# Tuning a helical minibinder against a BLUF domain protein

The surface covered in this run belongs to a BLUF domain-containing protein from Pseudomonadota. It centres on a strand with exposed rings, bordered by loops and by helices that carry acidic side chains. The binder was a 68-residue minibinder with three helices. Every structure and binding effect described here was computed, and none was measured.

Target sequence: MPIRAVVYTSEAAADIAASRLGQTGGRLCGIVDDAARFNRDAGVTGVLLFDGARFVQYMEGPDDGLQVAYSRVLGASSHSGLIELQRGRVGQRRLPFWPMHWLPVEPTELRRVAGADWTGFVQREGTAAPTTTATGMELLRALVEPYTASPSTESP

Starting binder: DSASEEKFFKKVIQKVFQALRHLLKKQGPEQAMKFLKKLAKKTKDEKLREFYEDMLKHFKKAFRRAQQ

The two are predicted to dock like this:
């Protein structure tokens, strides 16, 4: 099955926003865990960026699983004001690590990802030229990298 | 009424996210989780302690999954 993806931005519901996180504890974590359970069954992997007020979410998987996962997202009360940034084929899985996991980001990082070029989910191999503007997919990969890199370094 | 409290928590969480992003980039997930553990132990605010503990549990799970 070819792998498809969708990326969108949205505003977190008031009871999830950073102004309320200290009052409700881990509601965000619970919502993400629920999404992960569903996405695992649907063959969907992805990541949710959260800056305290806004989300950017990337999801990928087989078309039928992704369609259902995205329909669930569209109907969720955890956010509003969804703007789809891109949808299409990615050929192969780009972020296979989690059915869903959220990452804290700064507001400027979220705006940069949301405003980036997502056309074709382009991710270039090798060293990028210094003047090349990073694509949305490349920015997202860079945000995920600290979680996937091996922590060990060789001593002397 | 609770607007001042909400503004305070928003600023605290934004600073925590900034610090976590810095630690993740410079030192890795283990140091970020250690930082959350220290915050949970030091804070006197029960709501913030619960938030830090939930974040710590979440990141621990996510890091394990990414290493499989």
């Amino acid at each position: 099955m070819p792998i498809r993806a969708v990326v969108y931005t949205s505003e977190a519901a008031a009871d999830i926003a950073a102004s309320r996180l200290g009052q409700t504890g881990g509601r965000l974590c619970g919502i993400v865990d629920d999404a992960a359970r569903f996405n695992r069954d649907a063959g969907v992997t992805g990541v949710l960026l959260f800056d305290g007020a806004r989300f950017v979410q990337y999801m990928e998987g087989p078309d039928d699983g992704l369609q259902v996962a995205y329909s669930r997202v569209l109907g969720a009360s955890s956010h509003s004001g969804l703007i789809e940034l891109q949808r299409g084929r990615v050929g192969q899985r780009r972020l296979p690590f989690w059915p869903m996991h959220w990452l804290p980001v700064e507001p400027t990082e979220l705006r940069r990802v949301a405003g980036a070029d997502w056309t074709g989910f382009v991710q270039r191999e090798g060293t990028a030229a210094p003047t090349t503007t990073a694509t949305g997919m490349e920015l997202l990969r860079a945000l995920v990298e600290p979680y996937t890199a091996s922590p060990s370094t060789e001593s002397p | 009424d609770s607007a001042s409290e909400e503004k305070f928590f928003k600023k605290v969480i934004q600073k925590v996210f900034q610090a976590l992003r810095h630690l993740l980039k410079k030192q890795g997930p283990e140091q970020a989780m250690k930082f959350l553990k220290k915050l949970a132990k030091k804070t006197k605010d029960e709501k913030l302690r619960e938030f830090y503990e939930d974040m710590l549990k979440h990141f621990k799970k996510a890091f394990r999954r990414a290493q499989q």

Each candidate was made by substituting residues in the best binder so far, called the reference, and was then compared with it.

1. Given Phe9→Tyr, the candidate was expected to fall short of the reference in binding. Phe9, in the binder's first helix, had only grazed the target's Ala18 and Ser19, and tyrosine made no lasting contact. The added hydroxyl apparently found no partner, though so faint a contact explains little.

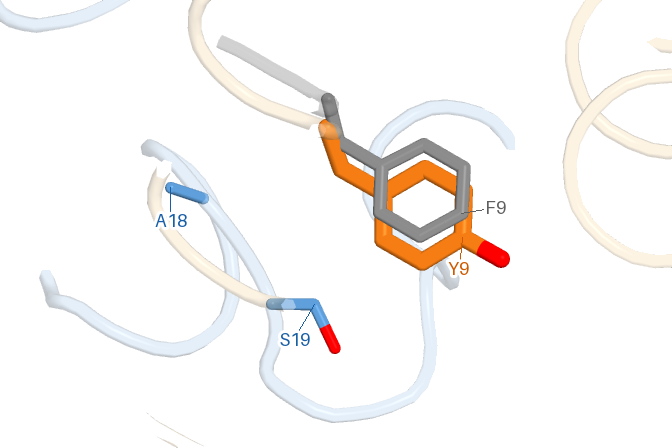
Phe9→Tyr near the target's Ala18 and Ser19, with the old side chain gray, the new one orange and target residues blue. Dashes in these pictures mark polar contacts in a single prediction; the discussion ignores those that don't recur across predictions.

2. Next came Arg65→Trp + Gln67→Gly, which hurt predicted binding badly. Near the end of the binder's third helix, Arg65 had rested against the target's Trp98, while Gln67 hydrogen-bonded to the backbone of the target's Tyr147 and Thr148. The candidate could not be placed reliably. Glycine lacks a side chain to make those bonds and tends to loosen helices, but the bulky tryptophan may also have contributed.

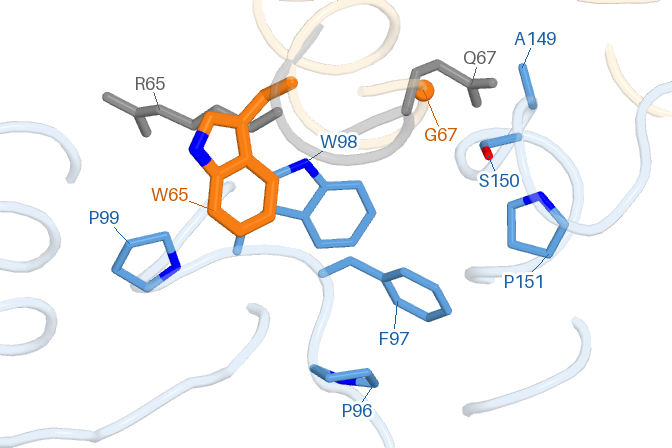
Arg65→Trp + Gln67→Gly beside the target's Trp98, Pro99 and Ala149.

3. With Phe17→His + Lys47→His + His58→Trp, modelled binding came out far weaker, with no dependable docking. The binder's Phe17 had nestled among the target's Phe50, Asp51, Trp102 and Pro104, and His58 had hydrogen-bonded to the target's His101 and Trp102. Lys47 was peripheral. A more polar ring at 17 or a larger one at 58 could each have spoiled the fit.

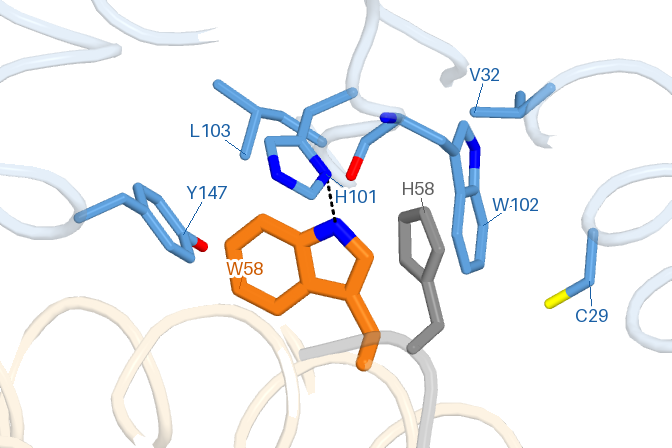
His58→Trp among the target's Cys29, Val32, His101 and Trp102.

4. Lys47→Gln + Met55→Tyr + Ala62→Leu was likely a major setback. In the binder's third helix, Met55 had leaned on the target's Trp102, and Ala62 on its Trp98 and His101. No convincing complex emerged. Both positions gained bulk directly against target rings, so crowding was plausible, but neither could be singled out.

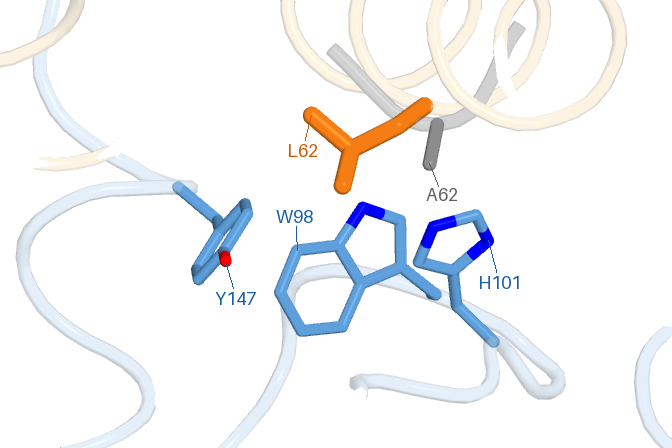
Ala62→Leu facing the target's Trp98, His101 and Tyr147.

5. Phe59→His versus the reference gave the candidate a large advantage in predicted binding. In the binder's third helix, Phe59 had touched the target's His101 and Pro104. Histidine kept those contacts, reached Trp102 and Tyr147, and hydrogen-bonded to the Trp102 backbone. A ring with polar nitrogens seemed well suited to the exposed edge of a strand. The first helix gained too, including a salt bridge from the binder's Lys25 to the target's Glu109. This candidate became the reference.

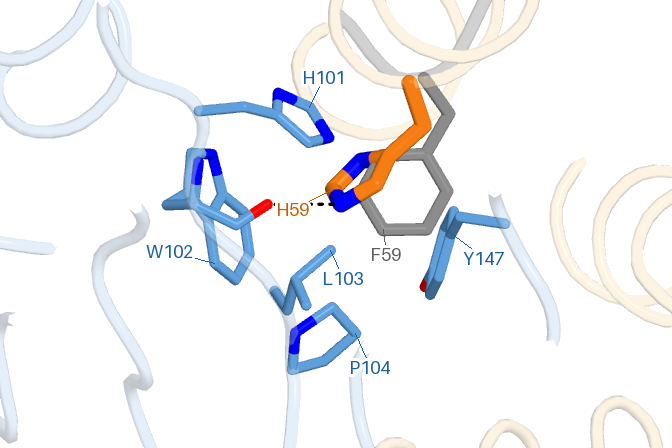
Phe59→His beside the target's His101, Trp102, Pro104 and Tyr147.

6. The Phe17→Met candidate's predicted affinity decreased sharply. The binder's phenylalanine had occupied the patch formed by the target's Phe50, Asp51, Trp102 and Pro104, and with methionine the binding position became uncertain. Because this substitution came alone, it suggested that hydrophobicity was not enough: the site appeared to need a broad, rigid, nonpolar ring.

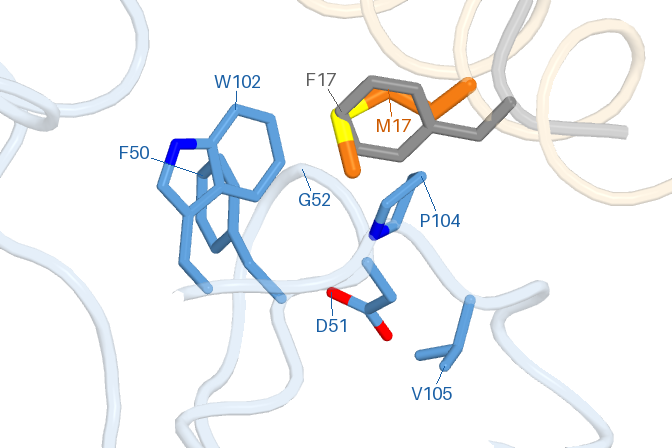
Phe17→Met among the target's Phe50, Asp51, Trp102 and Pro104.

7. Given Leu24→Phe, binding was expected to fall far below the reference's. Late in the binder's first helix, Leu24 had met the target's Pro146 and Tyr147, whereas phenylalanine retained only Tyr147. Farther along, the binder's Gln14 lost its hydrogen bond to the target's Asp51 backbone. The larger ring may have shifted the whole helix, which picked up other contacts around the target's Ala18, Ser19 and Leu21.

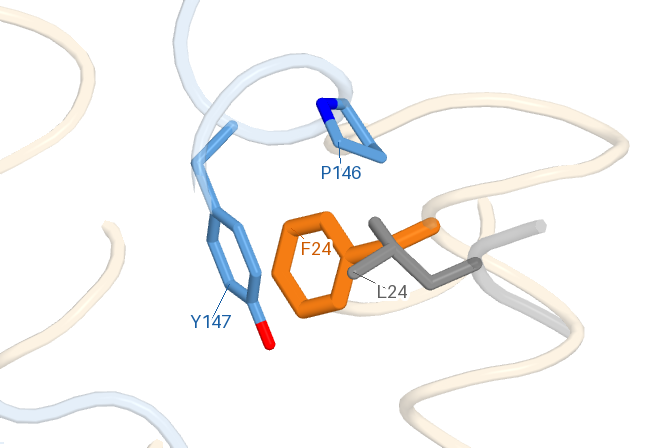
Leu24→Phe next to the target's Pro146 and Tyr147.

8. Then came Leu24→His + Ala62→Val + Ala66→Asn, which greatly harmed modelled binding and left no trustworthy arrangement. The binder's Leu24 had covered the target's Pro146 and Tyr147, and both alanines had sat against its Trp98. Losing leucine was a reasonable suspect, given the phenylalanine result, but the effects could not be separated.

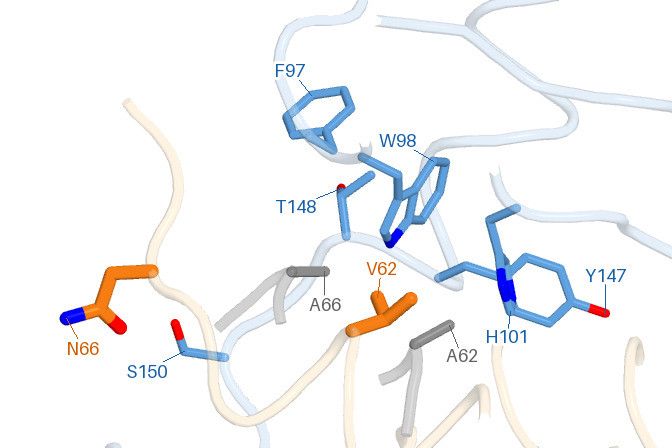
Ala62→Val + Ala66→Asn near the target's Trp98, His101, Tyr147 and Thr148.

9. With His58→Ser + Phe63→His + Ala66→Asn, predicted binding came out much weaker, and the binder had no settled position. Its His58 had contacted the target's Cys29, Val32, His101 and Trp102, with a hydrogen bond to His101. Phe63 had merely brushed the target's Tyr147, and Ala66 had touched Trp98. Serine was perhaps too short to replace histidine, although it was not tested alone.

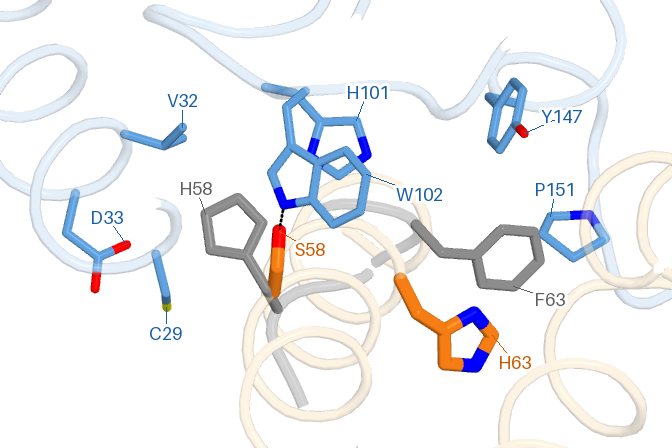
His58→Ser + Phe63→His near the target's Val32, His101, Trp102 and Tyr147.

10. His58→Glu + Ala62→Ile + Ala66→Asn was likely an improvement. The binder's Glu58 gave up the target's Cys29 and Val32 but kept the hydrogen bond to His101 and added one to the Trp102 backbone, despite lying near the like-charged Asp33. Ile62 lost alanine's backbone hydrogen bond to the target's Trp98 but extended its nonpolar contact to Tyr147. Asn66 left Trp98 and bonded to the backbone of the target's Tyr147 and Ala149. Credit belonged to the set, which was carried forward. Since Asn66 had also appeared in candidates 8 and 9, its value probably depended on the accompanying substitutions.

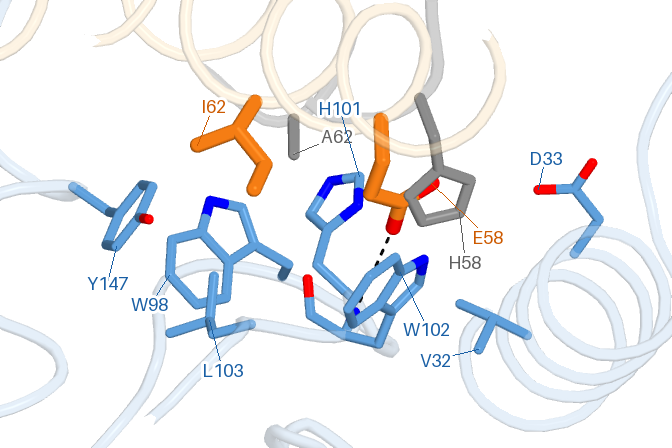
His58→Glu + Ala62→Ile among the target's Asp33, Trp98, His101, Trp102 and Tyr147.

11. Gln18→Lys + Pro29→Leu versus the reference tipped predicted binding toward the candidate. In the binder's first helix, Lys18 touched the target's Glu106 as glutamine had, adding a complementary charge though no salt bridge appeared. In the second helix, Pro29 had lacked a stable contact in the reference, while leucine reached the target's Tyr147. Either the charge or the new nonpolar contact could have helped, and both entered the reference.

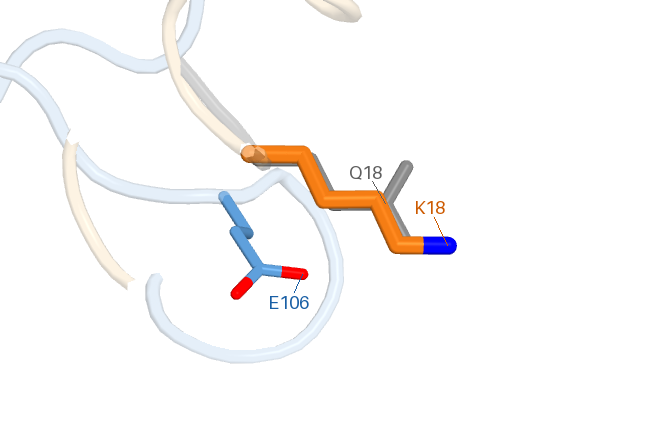
Gln18→Lys beside the target's Glu106.

12. The Phe9→Ala + Lys47→Asp + Glu50→Lys candidate's computed affinity decreased. The binder's Phe9 had touched the target's Ala17, Lys47 had skimmed it, and Glu50 had hydrogen-bonded to Ser19. The replacements met the target's Leu21 and Gly22 instead. The Ser19 bond disappeared, as did the one between the binder's Gln14 and the target's Asp51, and the new loop contacts apparently did not compensate.

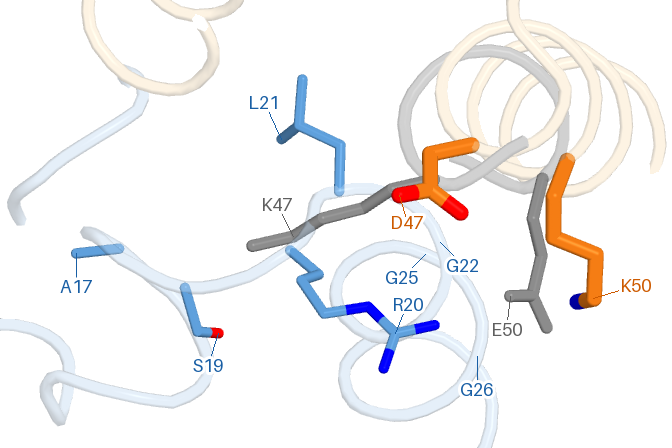
Glu50→Lys + Lys47→Asp along the target's Ala17, Ser19, Leu21 and Gly22.

13. Given Glu30→Leu + Lys47→Asp, the candidate was expected to bind less well than the reference. The binder's Glu30, in the second helix, had no regular partner, while leucine reached the target's terminal Pro156. Asp47 exchanged a faint touch on the target's Ala17 for Gly22. Meanwhile, the binder's Phe9, Lys10 and Ile13 lost contacts with the target's Ala17, Ala53 and Gly52, respectively. Touching a probably mobile tail may have been worth less.

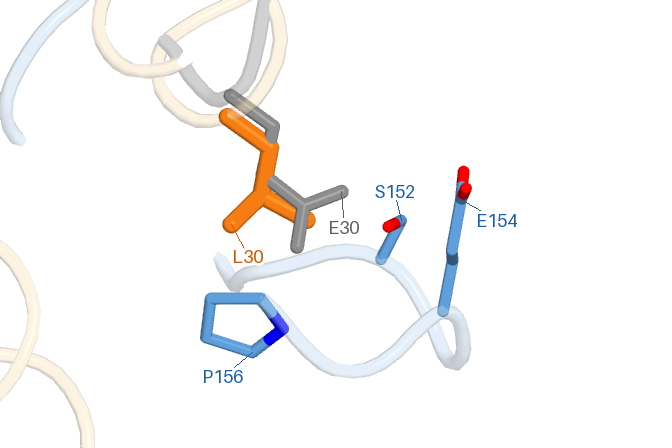
Glu30→Leu near the target's Ser152, Glu154 and Pro156.

14. Next was Glu50→Asn + Phe51→Tyr + Gln68→Asn, which lowered predicted binding greatly. The binder's Phe51 had fitted against the target's Ala17, Phe50 and Trp102, but tyrosine kept only a glancing contact with Phe50. Asn50 hydrogen-bonded to the target's Gly22 backbone in place of Ser19, and position 68 stayed uninvolved. A hydroxyl in a largely nonpolar patch was a plausible cause, though it was not isolated.

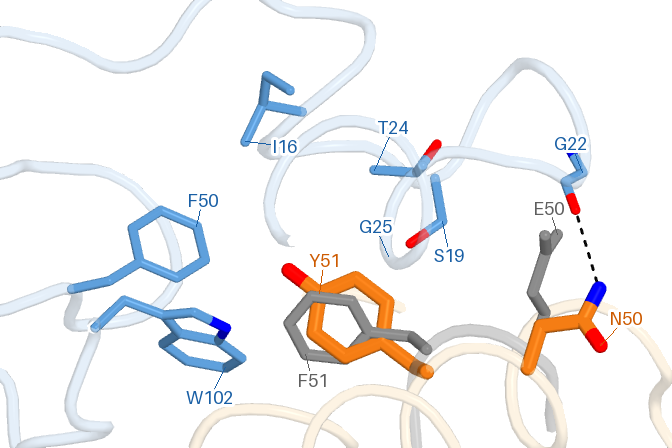
Phe51→Tyr + Glu50→Asn near the target's Ser19, Gly22, Phe50 and Trp102.

15. With Leu20→Ile + Lys26→Glu, modelled binding came out about equal, and the reference was kept. In the binder's first helix, Leu20 had rested on the target's Pro104, while isoleucine lightly touched Pro104 and Tyr147. Position 26 had no consistent partner with either charge. A new hydrogen bond from the binder's Arg21 to the Pro104 backbone may have offset the looser fit.

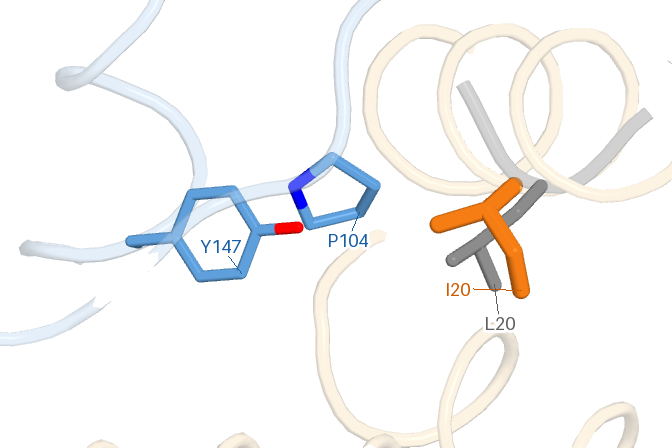
Leu20→Ile beside the target's Pro104 and Tyr147.

16. Phe17→Val + Met55→Ile was likely a severe setback. The binder's Phe17 and Met55 had both contacted the target's Trp102 and Pro104, and with shorter, branched side chains no reliable complex formed. This agreed with the earlier need for phenylalanine at 17, leaving the effect of Ile55 unknown.

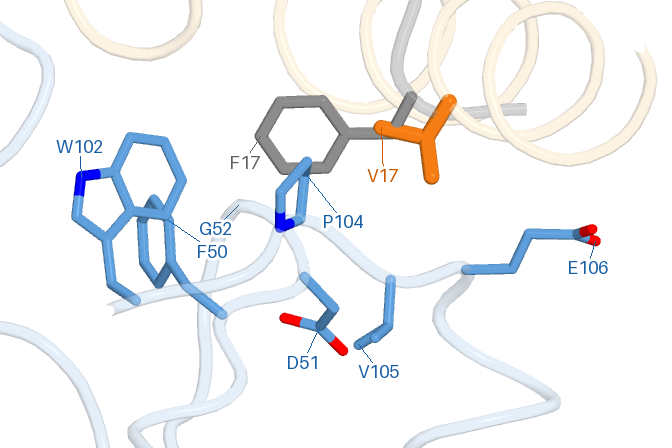
Phe17→Val facing the target's Phe50, Trp102, Pro104 and Val105.

The best design overall was candidate 11, carrying Gln18→Lys + Pro29→Leu + His58→Glu + Phe59→His + Ala62→Ile + Ala66→Asn. Its interface was modelled with confidence, and its predicted binding was far better than the starting binder's.

Final binder: DSASEEKFFKKVIQKVFKALRHLLKKQGLEQAMKFLKKLAKKTKDEKLREFYEDMLKEHKKIFRRNQQ

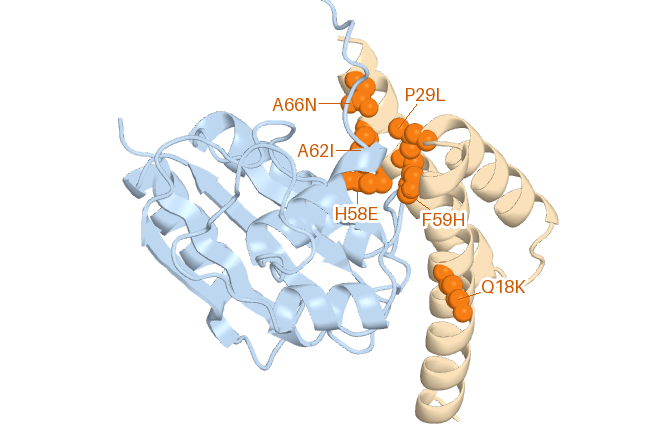
The final complex, with the target pale blue, the binder pale orange and side chains that differ from the start as orange spheres.

The predictions favored a nonpolar core over the target's Phe50, Trp102 and Pro104, supplied by the binder's Phe17, Phe51 and Met55, with the firmest evidence for Phe17. Around the target's Tyr147, they favored aliphatic side chains: Leu24 and, as parts of combined changes, Leu29 and Ile62.

They also favored well-placed polar groups. The binder's His59 gave the clearest single gain and, in the final model, hydrogen-bonded to the target's Tyr147. The binder's Glu58 bonded to the target's His101 and Trp102, and Asn66 to the Tyr147 backbone. At the rim, the binder's Arg21 and Lys25 paired with the target's Glu109, Lys61 paired with Asp33, and Lys18 lay against Glu106.

The changes to avoid, by these predictions, were replacing the binder's Phe17, putting a ring at 24 and adding a hydroxyl to Phe9. Evidence from combined substitutions also cautioned against tyrosine at 51, serine or tryptophan at 58, aspartate at 47, and giving up Glu50 or Met55.